How can a binder cover a greasy patch while satisfying the polar groups around its rim? That is the problem posed by this site on a DUF4180 domain-containing protein from Bacteria candidate phyla, where leucines and methionines lie among charged side chains and loops with exposed backbone. Our binder is an 88-residue minibinder. Every structure and effect on binding here is a computed estimate, not a measurement.

Target: MQAIEKNGIRYVSGIKGSKLIEKESDVNLVMEAAYEKDADRAMLYKENLPAEFTKLASGQAGMVLHKFMTYRMKLAVVVDKEDTEKGKFAEMVTEVNMHNNLFHVFTESETAEEWLVKEN

Starting binder: QKKIEKAKEQLKKYFEELNEYYEGFDLEVPEFDFDDLEDSGIEIIEEVSELIKKLRKKKGGKIVRQLENLYFKIIFLIFVLFELLEEQ

Predicted complex (target, then binder):
């Protein structure tokens, strides 16, 4: 993972094309990496996440997100545009982006960064 | 099927927990017919969202954080149920 700082705010970013999380213990490793870099925020790409992350019934999104919510780590997930256009994941994204202060989903890393580096 | 019934039971437990946070308010938590989630699920999500907004205005700090976590669990589980019902 890579530490990035903008506007005086640090976050850790996954590397596009790398698998970082497949099981719950991998979420702990991401949290530890963020802590070691003095970041309380993360950006993860869809490719960093379990393969069925966008299929809600797989339980993979729940596994990841419940951990981030528990530790109050702000998370931006960058997915494909198609993931936000139809299906129950897309509908959940609309609700989450409207109301949740700790987790948003984006289709571009630039907009995800803008959200991550805003002051609370 | 068994996954759907387990998810419905867990959703009922979250709503019981939500009602405990509302003790002392004149706010009514809606009672749901979880057998009709396909027809009413979005309405439930919007009602829960409005309920949490009202609590945010009246409560602060640690209680708001607990309510936000519970809200996410409820919304996420409702969308899991929607997806499971579509797959039948």
């Amino acid at each position: 993972m890579q530490a990035i700082e903008k506007n005086g705010i640090r976050y850790v970013s996954g590397i596009k094309g790398s698998k970082l999380i497949e099981k719950e213990s991998d979420v702990n490793l991401v949290m530890e990496a963020a802590y070691e870099k003095d970041a309380d925020r993360a950006m993860l790409y869809k490719e960093n996440l379990p393969a069925e992350f966008t299929k809600l019934a797989s339980g993979q999104a729940g596994m990841v997100l419940h951990k981030f919510m528990t530790y109050r780590m702000k998370l931006a997930v960058v997915v494909d545009k198609e993931d936000t256009e139809k299906g129950k994941f897309a509908e959940m994204v609309t609700e989450v982006n409207m109301h949740n202060n700790l987790f948003h989903v984006f289709t571009e890393s630039e907009t995800a960064e803008e959200w991550l580096v805003k002051e609370n | 099927q068994k996954k759907i019934e387990k998810a419905k039971e867990q959703l009922k437990k979250y709503f019981e927990e939500l009602n405990e946070y509302y003790e002392g308010f004149d706010l009514e938590v809606p009672e749901f017919d979880f057998d009709d989630l396909e027809d009413s699920g979005i309405e439930i999500i919007e009602e829960v969202s409005e309920l949490i907004k009202k609590l945010r205005k009246k409560k602060g700090g640690k209680i708001v954080r607990q309510l936000e976590n519970l809200y996410f669990k409820i919304i996420f589980l409702i969308f899991v149920l929607f997806e499971l019902l579509e797959e039948q």

The binder meets the site mainly with its third helix. Each step makes one swap in the binder and compares it with the baseline, the best design so far.

Binder S49, on the second helix, grazes the target's H99. Does S49V damage the interface?

Prediction: No, binding likely holds. Valine rests against H99, but the closer contact brings no clear benefit, so we keep serine.

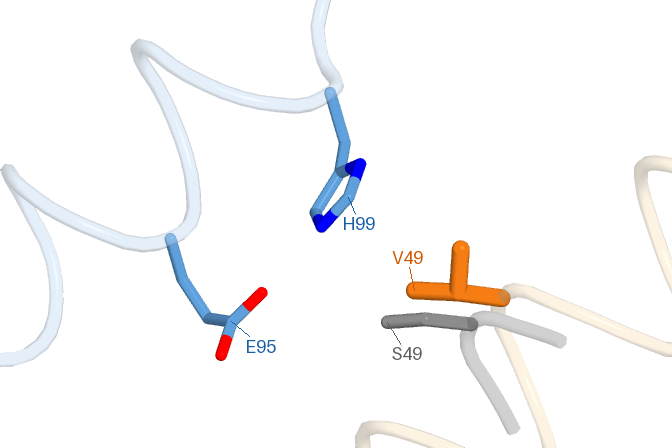
S49V near target E95 and H99, with the old side chain gray, the new one orange and target residues blue. Throughout, dashed lines are the polar contacts of just the one model drawn; some don't hold up in repeat predictions, and the text doesn't count them.

Binder I75, in the third helix, has no steady contact with the target. Should I75P raise or lower binding?

Prediction: Lower it sharply, most likely. No reliable bound arrangement emerges. Proline lacks the backbone NH that a helix needs, so it probably distorts the main binding helix.

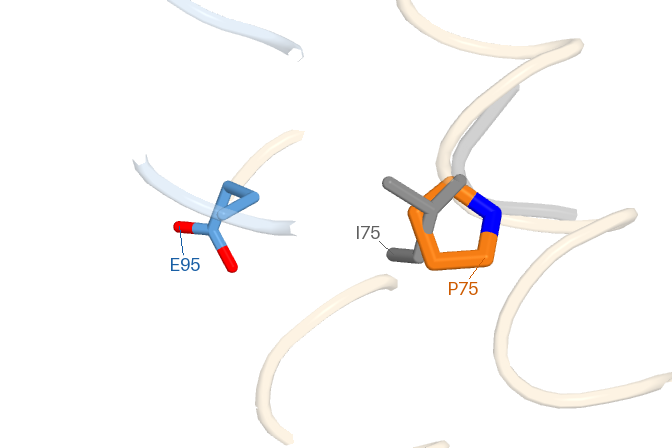
I75P near target E95.

Binder N69 hydrogen-bonds to the target's R72. Assume we introduce N69E. Does binding drop?

Prediction: No, it is expected to rise, and E69 joins the baseline. You might anticipate a salt bridge to R72, but the glutamate lies against target M69. Elsewhere, binder S49 gains a hydrogen bond to target H99, and binder F72 reaches target F103. The benefit may come from this wider resettling.

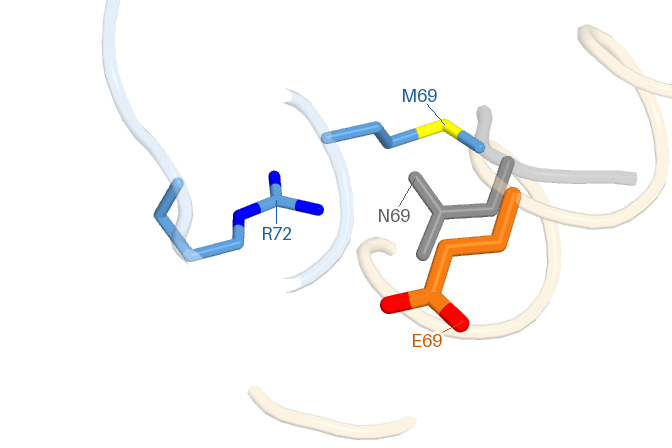
N69E with target M69 and R72.

Binder E69 now leans on the target's M69. Does E69F harm the interface?

Prediction: Yes, binding likely suffers. The ring touches target H66 as well as M69, but binder E68 loses its salt bridge to target R72. Perhaps this edge of the site suits a flexible, charged residue better than a bulky ring. Glutamate stays.

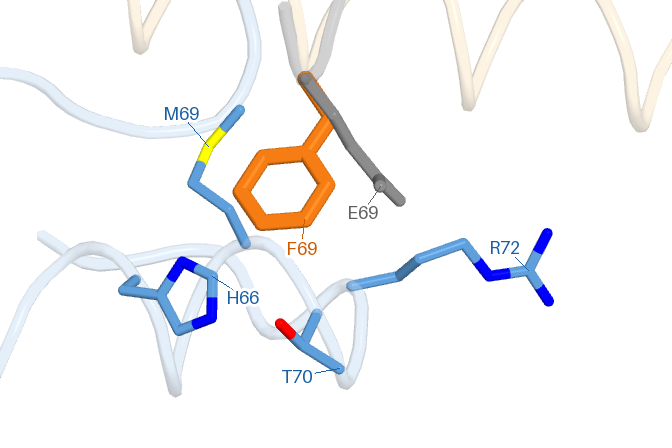
E69F with target H66, M69, T70 and R72.

Binder F72 sits against target L65, M69 and F103. Which way should F72L move binding?

Prediction: Up, most likely, and we carry L72 forward. Leucine keeps L65 and M69 and reaches target V96, N100 and L102. Binder E68, K73 and F76 pick up target L102, M69 and F103, respectively. The smaller side chain may let the helix seat better, outweighing the loss of E68's salt bridge and of binder V80's contact with target A57.

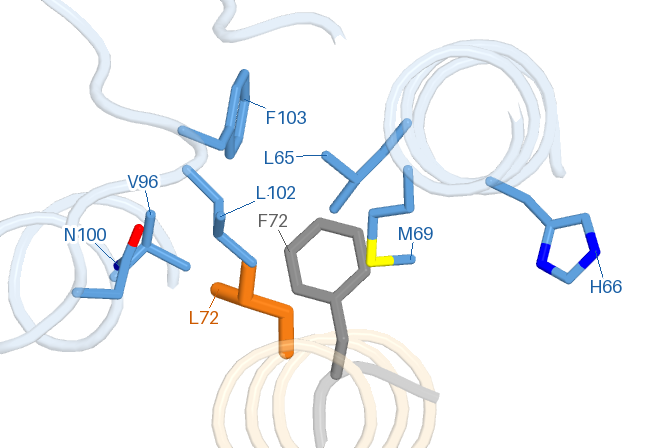
F72L with target L65, H66, M69, V96, N100, L102 and F103.

Binder K62 makes no lasting contact with the target. Suppose we make K62E. Does binding fall?

Prediction: No, it should stay level. The glutamate forms a salt bridge with target R72, but water competes for exposed charges, which may explain the lack of gain. The baseline stands.

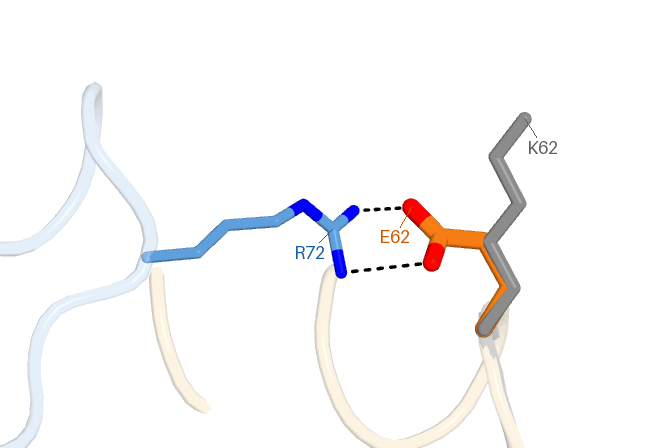
K62E with target R72.

Binder F76 nestles among target L56, A61, G62, L65, M92 and F103. Does F76M damage the interface?

Prediction: No, binding likely holds. Methionine keeps A61, L65 and M92, while binder E83 adds packing against target A57. A flexible nonpolar chain seems an adequate substitute, though we retain F76.

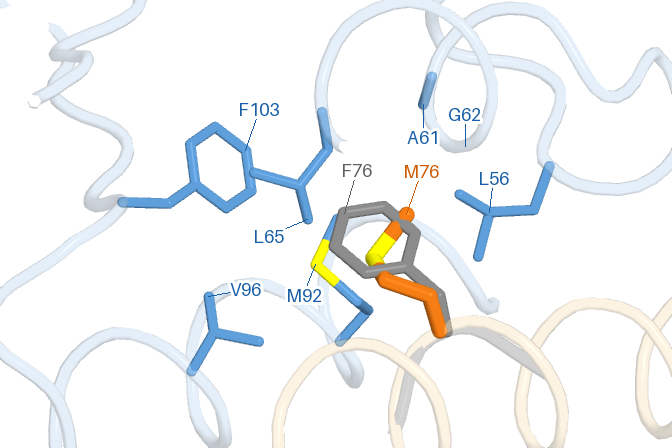
F76M with target L56, A61, G62, L65, M92, V96 and F103.

In the present baseline, binder I75 touches target V96. Would I75Q strengthen or weaken binding?

Prediction: Weaken it greatly, most likely, leaving no trustworthy model of the complex. Glutamine suits helices, so the trouble is probably a polar amide placed where nonpolar packing is needed.

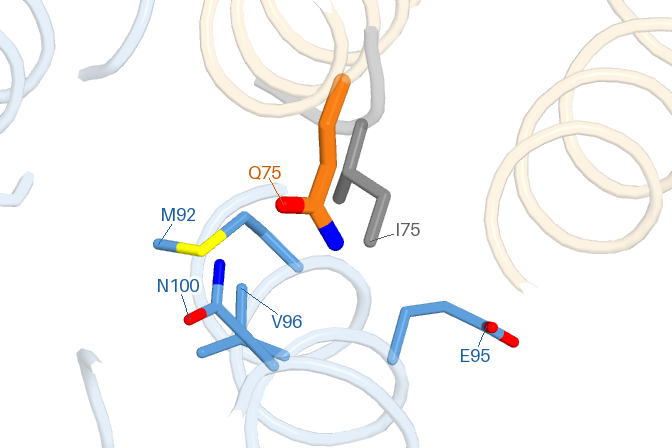
I75Q with target M92, E95, V96 and N100.

Binder E68 lies against target N100 and L102 and hydrogen-bonds to the backbone of N101. Assume E68M. Does binding drop?

Prediction: Yes, it is expected to drop steeply. Methionine retains only the L102 contact. It has similar reach but no carboxylate, which suggests that the hydrogen bond to this loop matters.

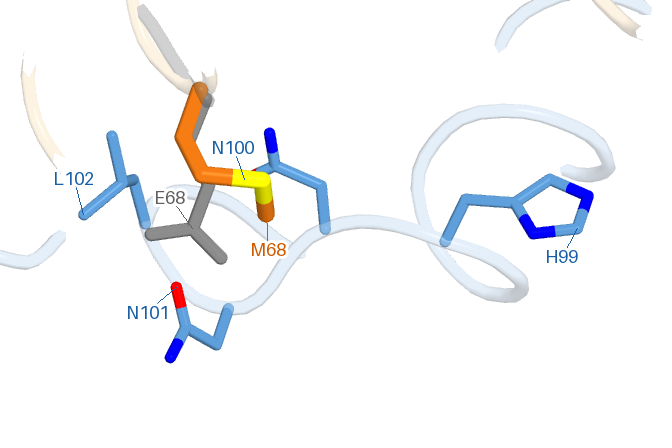
E68M with target H99, N100, N101 and L102.

Binder E83 touches target K55, L56 and K88 and hydrogen-bonds to the backbone of L56 and A57. Does E83R hurt the interface?

Prediction: Yes, binding likely suffers badly, and the binder finds no convincing placement. Arginine cannot accept hydrogen bonds from backbone NH groups, and it brings positive charge toward two lysines. Either could explain the loss.

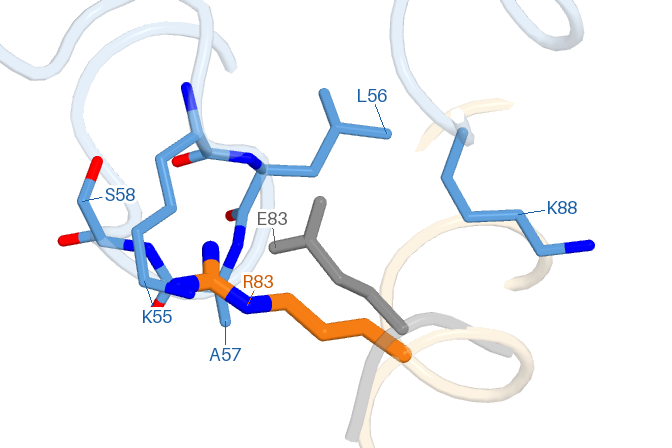
E83R, laid onto the earlier design's pose, with target K55, L56, A57, S58 and K88.

Take the same binder glutamate, with its bonds to the target's L56 and A57 backbone. Should E83N raise or lower binding?

Prediction: Lower it, most likely by a wide margin. Again the docking is uncertain. Asparagine can accept a hydrogen bond but is shorter and neutral, so this spot appears to need glutamate's reach, its charge or both.

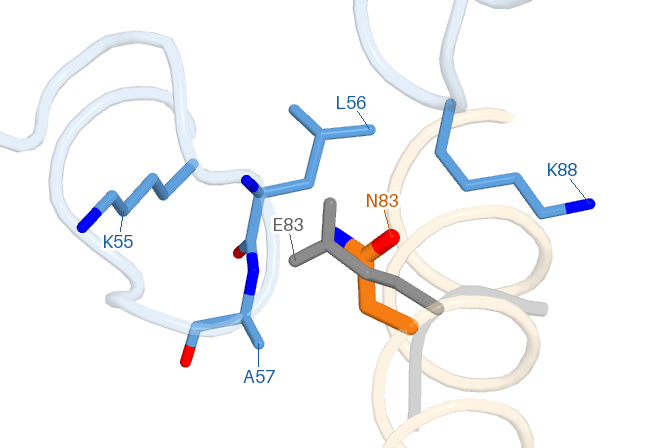
E83N with target K55, L56, A57 and K88.

Binder F79 rests on target E91, M92 and E95. Suppose we introduce F79M. Does binding decline?

Prediction: Yes, a large decline is expected. Methionine keeps E91 and M92, leaves E95 and reaches target L56 and K88, while binder L72 loses target L65. A broad, flat ring probably covers this stretch of target helix better than a thin chain.

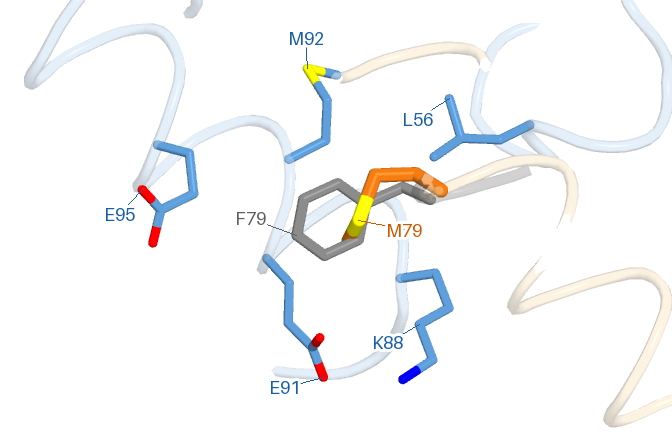
F79M with target L56, K88, E91, M92 and E95.

Return to binder E68, held against the target's N100, N101 and L102. Does E68I damage the interface?

Prediction: Yes, binding likely suffers severely, with no dependable bound structure. Isoleucine, like methionine, offers no side-chain hydrogen bond, which strengthens the inference that this loop wants a polar partner.

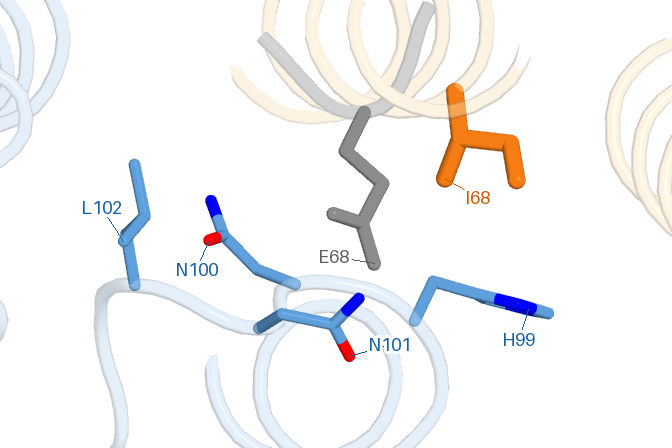
E68I with target H99, N100, N101 and L102.

Binder F79 still covers target E91, M92 and E95. Would F79Y move binding up or down?

Prediction: Neither, most likely. Tyrosine keeps E91 and M92 and trades E95 for target K88, while binder Y71 gains a hydrogen bond to E95. Set beside F79M, this suggests that the ring is what counts. We keep F79.

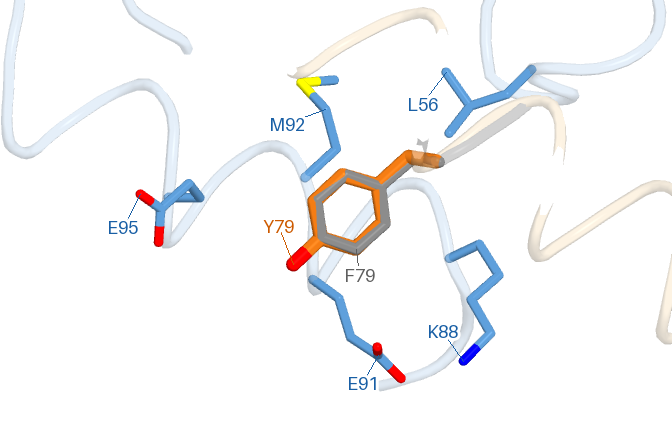
F79Y with target L56, K88, E91, M92 and E95.

Binder K53, on the second helix, leans against target H99. Assume K53N. Does binding drop?

Prediction: No, it should stay level. The shorter asparagine only brushes H99, so this contact seems dispensable. The baseline is unchanged.

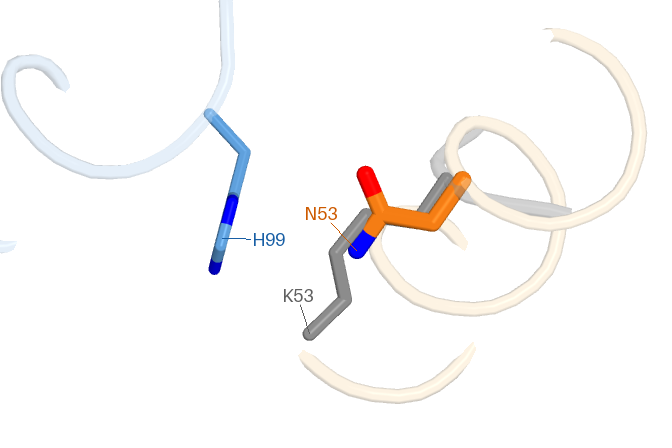
K53N with target H99.

Binder Y71 makes only glancing contact with target E95 and H99. Does Y71H harm the interface?

Prediction: No, it likely benefits binding greatly, and H71 enters the baseline. Histidine settles against target H99, as does binder I45, and the backbone of binder E68 gains a hydrogen bond to target N100. Binder L72 gains target F103 while losing L65, V96 and L102. The smaller ring plausibly lets the binder close in around H99.

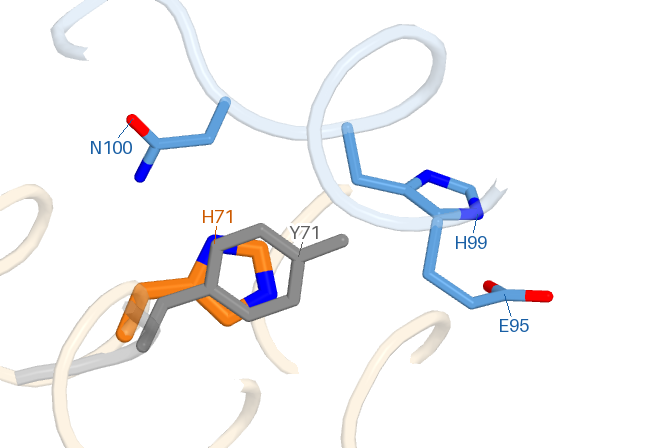
Y71H with target E95, H99 and N100.

With H71 in place, binder F79 still lies on target E91, M92 and E95. Should F79Y raise or lower binding now?

Prediction: Neither; binding is likely unchanged. Tyrosine keeps all three contacts, and its hydroxyl adds no evident advantage, so phenylalanine remains.

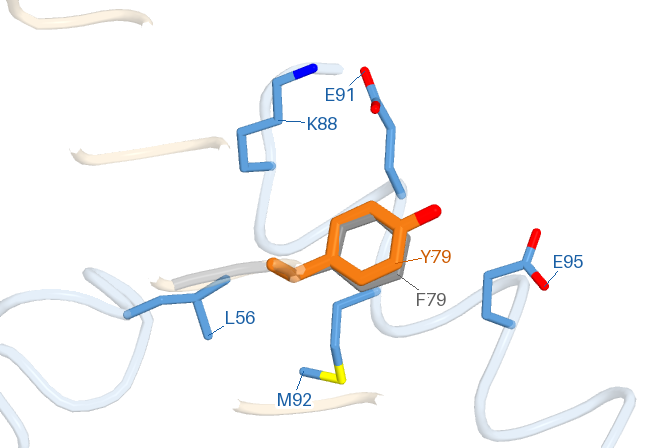
F79Y with target L56, K88, E91, M92 and E95.

The best design overall carries N69E, F72L and Y71H. Its interface is modelled with confidence, and it is predicted to bind far better than the starting design.

Final binder: QKKIEKAKEQLKKYFEELNEYYEGFDLEVPEFDFDDLEDSGIEIIEEVSELIKKLRKKKGGKIVRQLEELHLKIIFLIFVLFELLEEQ

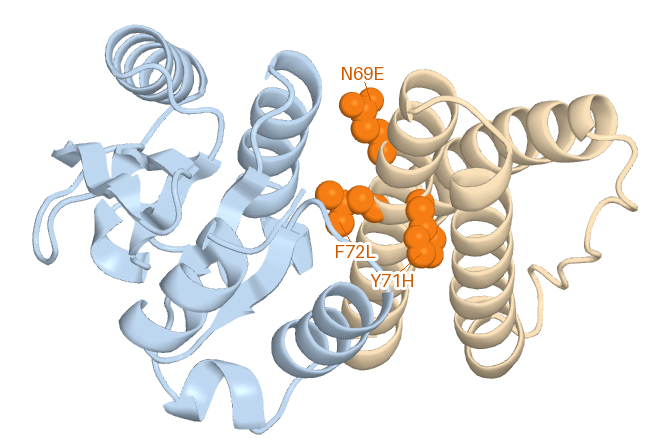
The final complex, with the target pale blue, the binder pale orange and the side chains that differ from the start as orange spheres.

So what does this target want? The predictions favor a helix with a nonpolar middle and a glutamate anchor on either side. Binder E68 hydrogen-bonds to target N101, and binder E83 to the backbone of target L56 and A57. Between them, the binder does best with leucine at 72 against target M69 and F103, isoleucine at 75 against V96, phenylalanine or methionine at 76 near A61 and L65, and an aromatic ring at 79 over M92. At the rim, histidine is favored at binder position 71 beside target H99, and glutamate at 69 beside target M69.

The predictions argue against nonpolar residues at binder position 68, arginine or asparagine at 83, proline or glutamine at 75, methionine at 79 and phenylalanine at 69. The swaps tried at 49, 53 and 62 change little. An extra contact is no guarantee of progress here, and at 71 and 72 the smaller side chain is the one predicted to bind better.